Side-chain replacements in a nanobody against an Aeromonas HIRAN domain protein

The starting design was a 125-residue nanobody modelled against a HIRAN domain-containing protein from Aeromonas, possibly just one domain of it. Every structure and outcome here was a computer prediction, not a laboratory measurement.

Target sequence: MSSLYVIWQDPQPQSRMWIPVAKLEHKDNLFILSYTKGANHKNFSGLPRMQSKDKTYFSEDIFPFLSNRILSSRRPEYHSMLEWTDMNSDDFDLFRFLGVTSGSKTTDNFRVILSPERNGSDIYSFNFFVSGHRYMEPVQDESLMLTPGEKIDYEFERTNSHDSLAVALFHGERKIGYFPKYLNEDIWVLTDILNSERKPLPKITTIKFNADAPEQYKILCEFKSVWPESFKPFSSQDYQPIVSS

Starting nanobody: DVQLVESGGGLVNPGGSLRLSCAASGRTFSDFSMGWFRQAPGKEREFVVAISDAGRTADAVSLEGRFTISRDNAKNTVYLQINSLRPEDTAVYYCASGRGYDILRLGYRSGYDYWGQGTLVTVSS

In silico complex, binder last:
């Protein structure tokens, strides 16, 4: 079973918070969508064609509001996206693809997060794109500096005026951007647990530098950590289901 | 042993409405989750709607909310209201019941233990 959370950003306030509103699962050839408690936000009116927040929705195909974030395999841009995400057509996984790209679409306030499963492995791992790289100091021949397997250091930026949970990313002494905002809370919690249990901290390494990609797909990294038994990702109240039977 | 008997099928014009009923016998009806499935000629039986024993509902999104399930525990009956009928809705409609407490399983045929014989709905083209 694979699962994603749908997250939403309120367009009205100046807040930049992403609020989980739904959980999407794929099991036994059906897609299942159910709303989470974050969907009770007063400004959130529900998902297209799924306006009732107390229902569970089933579909044989990926829901339409997500399907347009995926390029057809017949388009040349499809192969570029596979390359940038370090995937190939033989092992393409829709949820992995949506998770690493965040389901990003320039015209709306929805993103998606892959919810990893702890299936007997003690490893918590996922791929992500560095956020905010375009705001960093430009460097000549960056593809020669950010080669596969380069160590990426990170710092918790408590003093960041835009996000007190921000996690800045560094190659050497150079800031290259930020960890994805909507994962920050879990990484703070995970690091806290690992420290208290005296276990190794998470590691971030480069997978690819995509010189020809749009800014949001420039730097692909792997996050990798031991998965302590006490770590439950996505456990805050807004992630909890509205419907429980 | 539970028996389920569907009724209310028939011929309907496009854009019309139809209400199907499913009468249950046997054990206490209120302990069961109830679902509607349909099977068009040459196709697999597919999920339509369901209602849990607690009254929570689940829908097949492709049907665009045109199908509404309800239950009357006093009459041991579940209903399927079908609105804005289309030719592609032509199918045999099956009522199903299971001791379902997990809404996430009600979209699967395996979530149900007992099945009716079905009632045919034909939408003229």
């Amino acid at each position: 079973m694979s699962s994603l959370y749908v997250i939403w950003q309120d367009p009205q306030p100046q807040s930049r918070m992403w609020i989980p509103v739904a959980k999407l699962e794929h099991k036994d050839n059906l897609f299942i969508l159910s709303y989470t408690k974050g969907a009770n936000h007063k400004n959130f009116s529900g998902l297209p064609r799924m306006q009732s927040k107390d229902k569970t929705y089933f579909s044989e195909d990926i829901f339409p509001f997500l399907s347009n974030r995926i390029l057809s395999s017949r388009r040349p841009e499809y192969h570029s996206m596979l390359e940038w995400t370090d995937m190939n057509s033989d092992d393409f996984d829709l949820f992995r693809f949506l998770g690493v790209t965040s389901g990003s679409k320039t015209t709306d306030n929805f993103r998606v997060i892959l919810s990893p499963e702890r299936n007997g492995s003690d490893i918590y791992s996922f791929n992500f794109f560095v956020s905010g790289h375009r705001y960093m100091e430009p460097v000549q021949d960056e593809s020669l500096m950010l080669t596969p397997g380069e160590k990426i250091d990170y710092e918790f930026e408590r003093t960041n005026s835009h996000d007190s949970l921000a996690v800045a990313l560094f190659h050497g002494e150079r800031k290259i951007g930020y960890f994805p905002k909507y994962l920050n809370e879990d990484i703070w919690v995970l690091t806290d647990i690992l420290n208290s249990e005296r276990k190794p901290l998470p590691k971030i390494t480069t997978i690819k530098f995509n010189a020809d990609a749009p800014e949001q797909y420039k730097i692909l990294c792997e996050f990798k950590s031991v998965w302590p038994e006490s770590f439950k990702p996505f456990s805050s109240q807004d992630y909890q289901p509205i419907v429980s039977s | 042993d539970v028996q389920l008997v569907e009724s209310g099928g028939g011929l309907v014009n496009p854009g019309g409405s139809l209400r199907l009923s499913c009468a249950a016998s046997g054990r206490t009806f209120s302990d069961f989750s109830m679902g509607w499935f349909r099977q068009a000629p040459g196709k697999e039986r597919e999920f339509v709607v369901a209602i849990s024993d607690a009254g929570r509902t689940a829908d097949a999104v492709s049907l665009e909310g045109r199908f509404t399930i309800s239950r009357d525990n006093a009459k041991n009956t579940v209903y399927l209201q079908i609105n804005s009928l289309r030719p592609e809705d032509t199918a045999v409609y099956y009522c199903a019941s299971g001791r379902g407490y997990d809404i996430l399983r009600l979209g699967y045929r395996s979530g149900y233990d007992y099945w009716g014989q079905g009632t045919l709905v034909t939408v003229s083209s």

Residues were numbered sequentially along each chain, without an antibody numbering scheme, and every replacement was in the nanobody.

The nanobody lay along the edge of a target strand, with its T57 and D59 (in the CDR2 loop) and framework V61 making backbone hydrogen bonds to target T56 and F58. Its F47 and A58 rested against target F58, while its D59 and E64 formed salt bridges with target K55 and R49, respectively. From the CDR3 loop, Y108 reached across target K27, D28, L30, I32 and F58. Nanobody R56 and Y101 met the target's C-terminal tail. This design was the first lead.

1. The first design carried D59L in CDR2. The aspartate had touched target K55 and Y57, forming a salt bridge with the lysine. The predicted effect was positive, and this became the current lead. Leucine kept both contacts and the backbone bonds to target T56 and F58. Target K55 now paired with nanobody E64 and touched T57, while nanobody A58 lost contact with target T56. A medium-sized nonpolar side chain probably suited the tyrosine ring and the lysine's hydrocarbon stem, with E64 taking over the charge pairing.

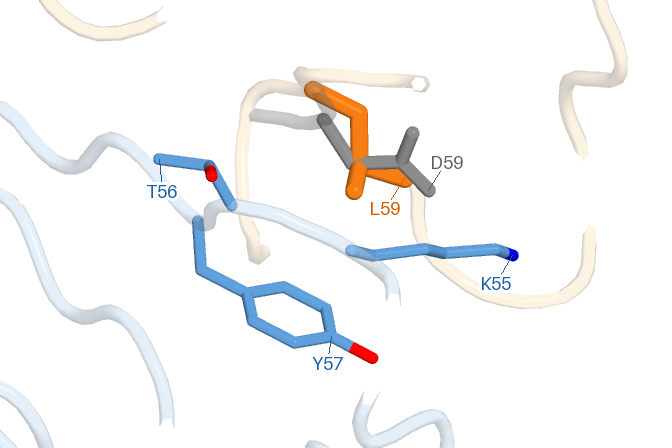
D59L beside target K55, T56 and Y57, with the old side chain gray, the new one orange and target residues blue. Each close-up shows one of several predicted models, with close polar atoms joined by dashes; the discussion ignores those that don't recur across predictions.

2. L59D/I103G restored the aspartate and removed a CDR3 side chain. L59 had lain against target K55 and Y57, whereas I103 had only grazed target T56 and F58. The predicted effect was strongly negative, with no reliable placement of the nanobody. Aspartate had been compatible with the starting pose, which cast suspicion on the glycine, but this design did not separate the two.

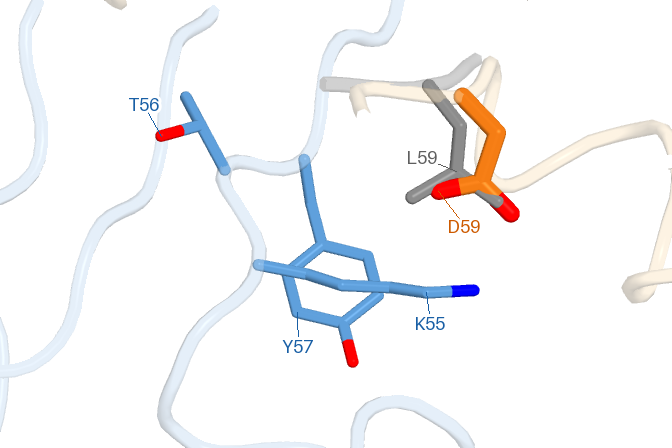
L59D with target K55, T56 and Y57.

3. Y108Q replaced the CDR3 tyrosine that had touched target D28, L30 and I32 and hydrogen-bonded to the backbone of target K27. A large negative effect was predicted, and the complex became uncertain. Glutamine can form hydrogen bonds, but it probably could not substitute for a broad ring over leucine and isoleucine.

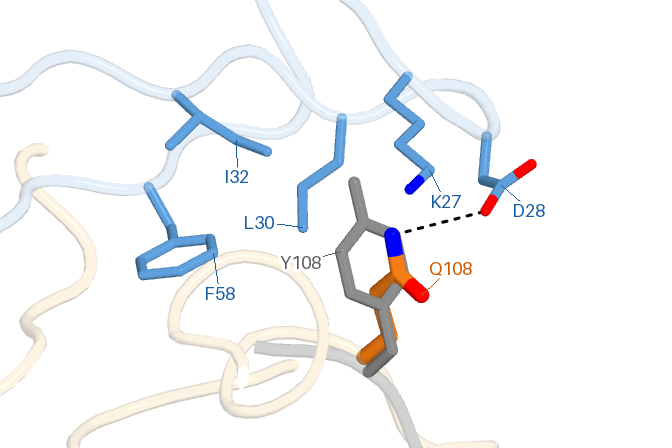
Y108Q among target K27, D28, L30, I32 and F58.

4. A58H put a ring on the paired stretch of CDR2, where the alanine's methyl group had met target F58. The predicted effect was sharply negative, leaving no trustworthy pose. Histidine was probably too bulky for a position held so close to the target strand.

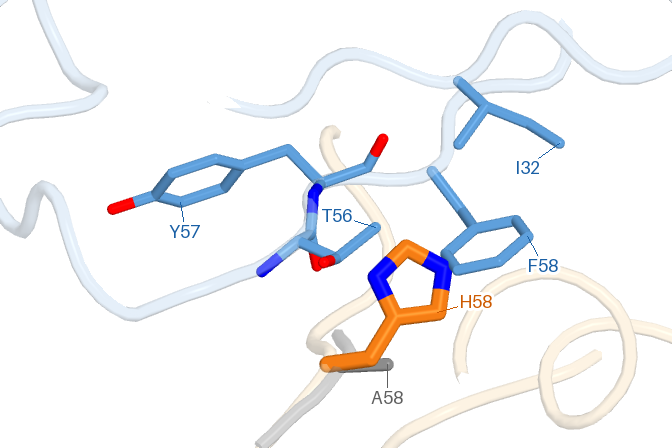
A58H laid onto the earlier design's pose, with target I32, T56, Y57 and F58.

5. L59D/G107A exchanged the leucine beside target K55 and Y57 and added a methyl group to a CDR3 glycine that had brushed target L30 and F58. The pair had a strongly negative predicted effect and no dependable arrangement. Besides the cost of losing leucine, alanine might have crowded the target or disfavored a backbone turn that glycine allowed.

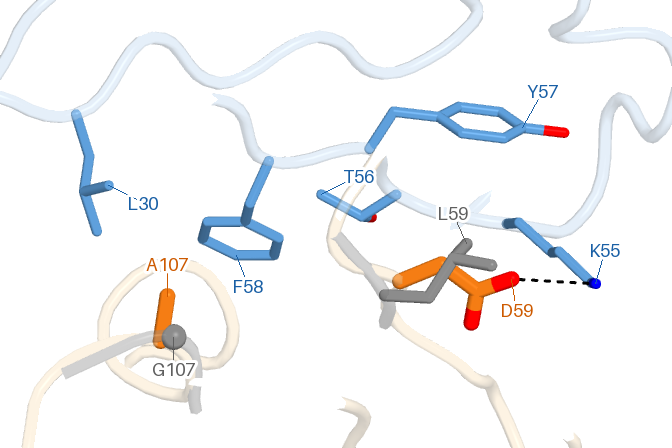
L59D/G107A near target L30, K55, T56, Y57 and F58.

6. L59F enlarged the side chain that had rested on target K55 and Y57. The prediction showed a large negative effect, and the nanobody could not be positioned with confidence. Nonpolar character alone was evidently insufficient: a rigid ring probably did not fit where leucine had.

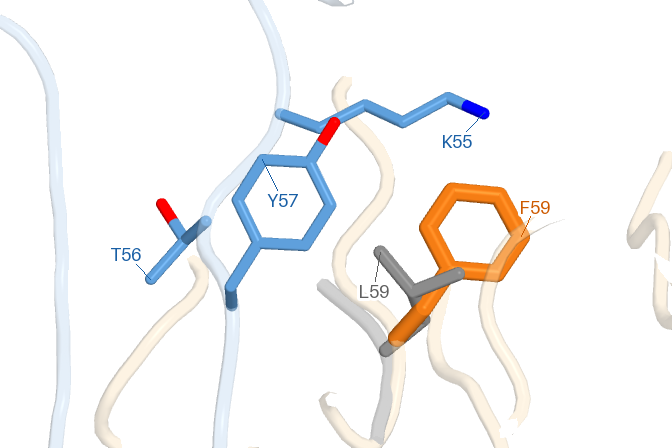
L59F laid onto the earlier design's pose, beside target K55, T56 and Y57.

7. Y108V put a small branched residue in place of the tyrosine spanning target K27, D28, L30 and I32. Its predicted effect was strongly negative, with no credible pose. Valine was hydrophobic, but probably too short to cover this patch.

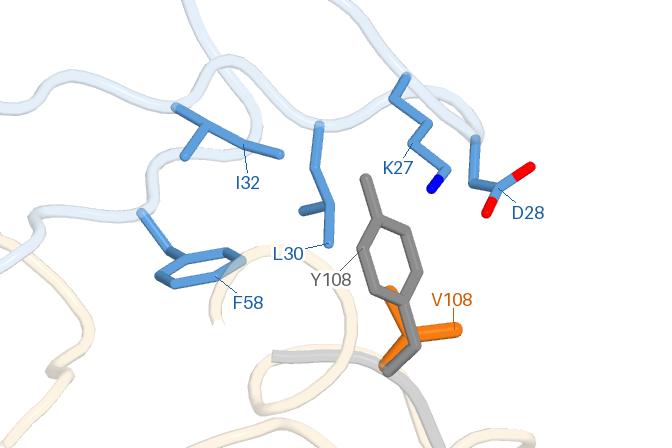
Y108V with target K27, D28, L30, I32 and F58.

8. G107M/Y108A changed two CDR3 neighbors: the glycine lightly touching target L30 and F58, and the tyrosine covering target D28, L30 and I32. Together they had a heavily negative predicted effect and left the docking unresolved. Losing the ring could have been enough, judging by Y108Q and Y108V, so methionine's own contribution remained unknown.

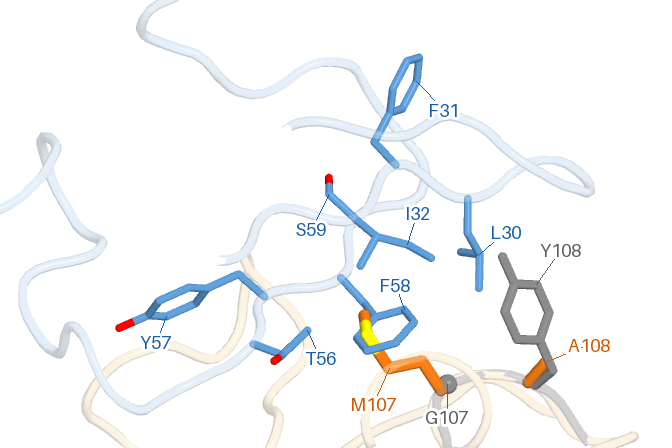
G107M/Y108A laid onto the earlier design's pose, with target L30, F31, I32 and T56 through S59.

9. I103G by itself removed the isoleucine that had skimmed target T56 and F58. The predicted effect was strongly negative, and no convincing complex emerged. Such faint contacts did not explain the loss; isoleucine might have supported the shape of CDR3, which glycine would loosen. This replacement alone could therefore have accounted for design 2.

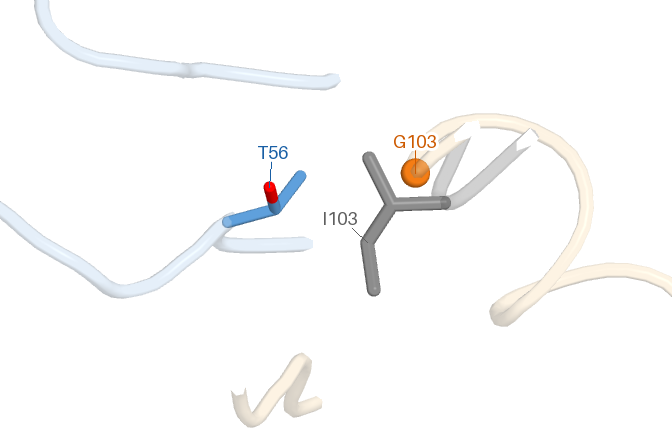
I103G next to target T56.

10. T57I altered the CDR2 threonine that had touched target K55 and made a backbone hydrogen bond with target T56. Here the predicted effect was positive, and D59L/T57I became the current lead. Isoleucine kept both interactions, while nanobody L59 lost its contact with target K55. Like threonine, isoleucine branches near the backbone and suits an extended strand, and its extra nonpolar surface probably fitted the lysine's stem better.

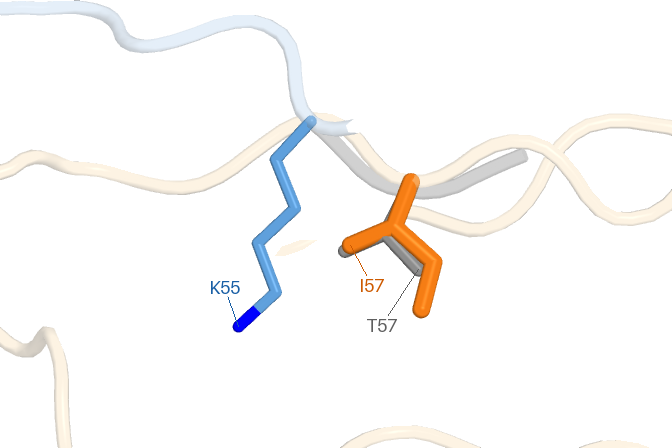
T57I beside target K55.

11. L59D/G107A was applied to the new lead, where L59 had touched target Y57 and bonded through its backbone to target T56 and F58, and G107 had just reached target L30 and F58. As in design 5, the predicted effect was strongly negative and the pose uncertain. Having isoleucine at nanobody position 57 did not offset the pair.

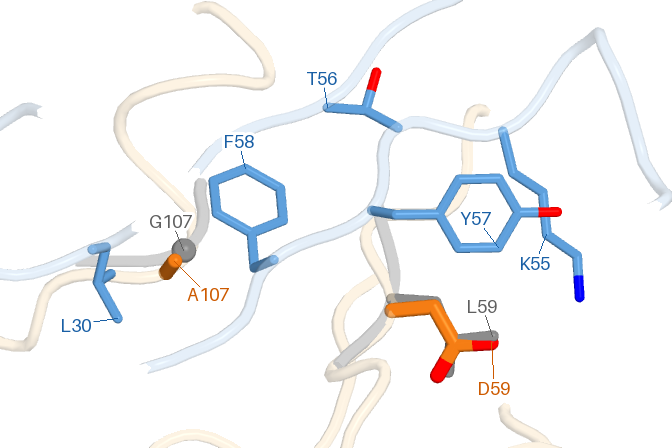
L59D/G107A with target L30, K55, T56, Y57 and F58.

12. L104S/Y108D made two CDR3 positions small and polar. L104 had lightly contacted target E25, I32, T56 and F58, while Y108 had covered target D28, L30, I32 and now F58 too. The predicted effect was severely negative, without a reliable binding mode. Both replacements removed nonpolar surface, and aspartate might also have been repelled by target D28, but their shares could not be separated.

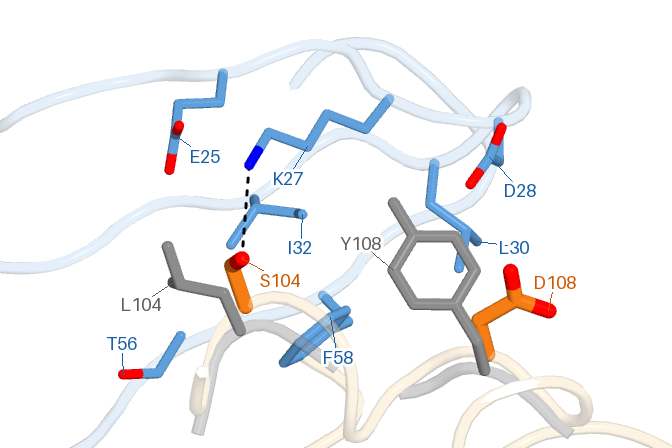
L104S/Y108D among target E25, K27, D28, L30, I32, T56 and F58.

13. Y108K offered a positive charge in place of the ring lying across target D28, L30, I32 and F58. A strongly negative effect was predicted. Lysine formed a salt bridge with target D28 and still touched L30, but lost I32, F58 and the hydrogen bond to the target's K27 backbone. An exposed charge pair apparently could not repay the lost hydrophobic coverage.

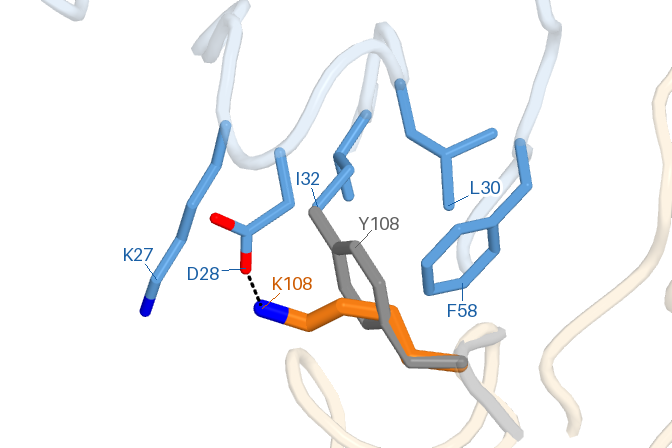
Y108K with target K27, D28, L30, I32 and F58.

14. L104P introduced proline where the CDR3 leucine had grazed target E25, I32, T56 and F58. The predicted effect was negative, though less severe than the other losses. Proline kept faint contacts with all but T56, and nanobody V61 lost contact with target S59. These small changes explained little, although proline's constrained backbone might have shifted the loop.

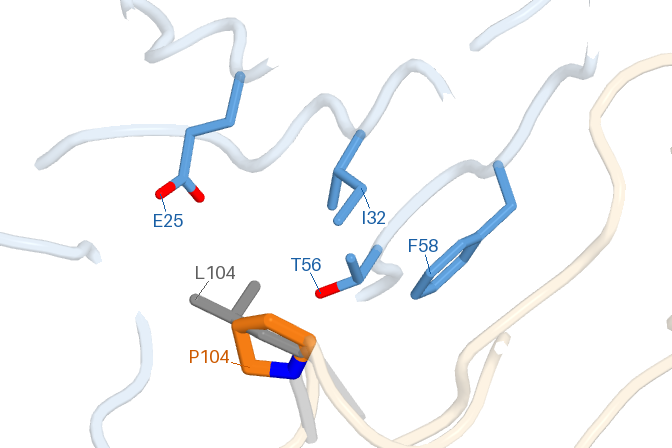
L104P near target E25, I32, T56 and F58.

15. Y108F removed only the hydroxyl from the tyrosine that had hydrogen-bonded to the target's K27 backbone and covered target D28, L30, I32 and F58. The predicted effect was roughly neutral, so the current lead kept tyrosine. Phenylalanine lost the hydrogen bond but touched all five target residues. Together with the other replacements here, this suggested that the ring mattered far more than the hydroxyl.

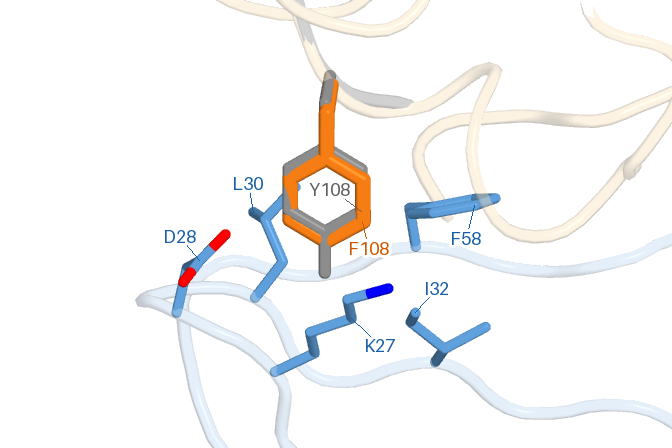
Y108F against target K27, D28, L30, I32 and F58.

16. R56S/Y101S shortened two side chains facing the target's tail. R56 in CDR2 had touched target V243 and hydrogen-bonded to the backbone of target S244, while Y101 in CDR3 had only brushed target S245. The pair's predicted effect was positive, and it joined the current lead. The hydrogen bond disappeared, leaving S56 and S101 in faint contact with target V243 and S245, respectively. Fewer contacts did not explain the gain, and neither serine could be credited alone; small residues might simply have accommodated the tail more easily.

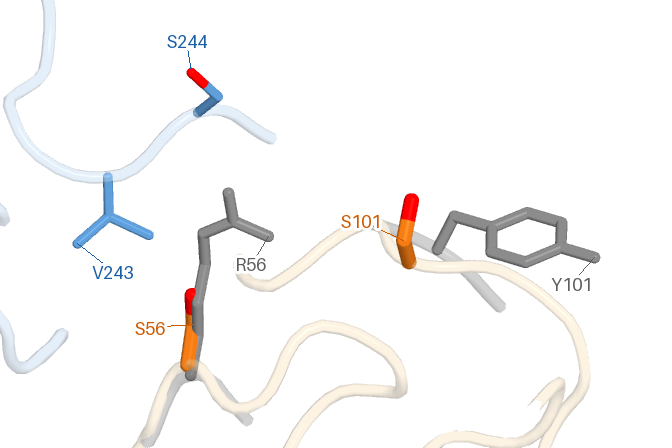
R56S/Y101S with target V243 and S244.

The best design overall carried R56S/T57I/D59L/Y101S. Its predicted interface was confident and far more favorable than that of the start.

Final nanobody: DVQLVESGGGLVNPGGSLRLSCAASGRTFSDFSMGWFRQAPGKEREFVVAISDAGSIALAVSLEGRFTISRDNAKNTVYLQINSLRPEDTAVYYCASGRGSDILRLGYRSGYDYWGQGTLVTVSS

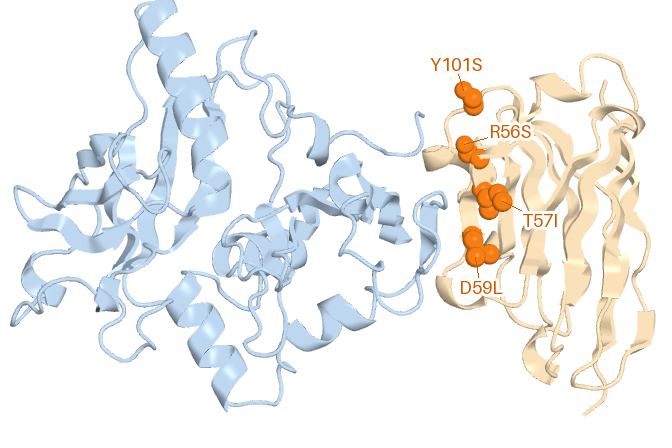
The final complex, with the target pale blue, the nanobody pale orange and side chains that differ from the start shown as orange spheres.

Against this target, the predictions favored two anchors. One was backbone pairing of nanobody positions 57, 59 and 61 with target T56 and F58, with isoleucine at 57, a small alanine at 58 and leucine at 59. Nanobody F47 and V61 added nonpolar contacts, and E64 ended up bonded to target K55 and Y57, though these three were never varied. The other anchor was an aromatic ring at nanobody position 108, tyrosine or phenylalanine, over target L30, I32 and F58.

The predictions also favored keeping nanobody I103 and L104 despite their light contacts, and serines at 56 and 101 as a pair. Keeping G107 looked prudent, although it was only ever changed alongside another residue. They disfavored histidine at 58, phenylalanine at 59, glycine at 103, proline at 104 and every nonaromatic residue tried at 108, even one that gained a salt bridge.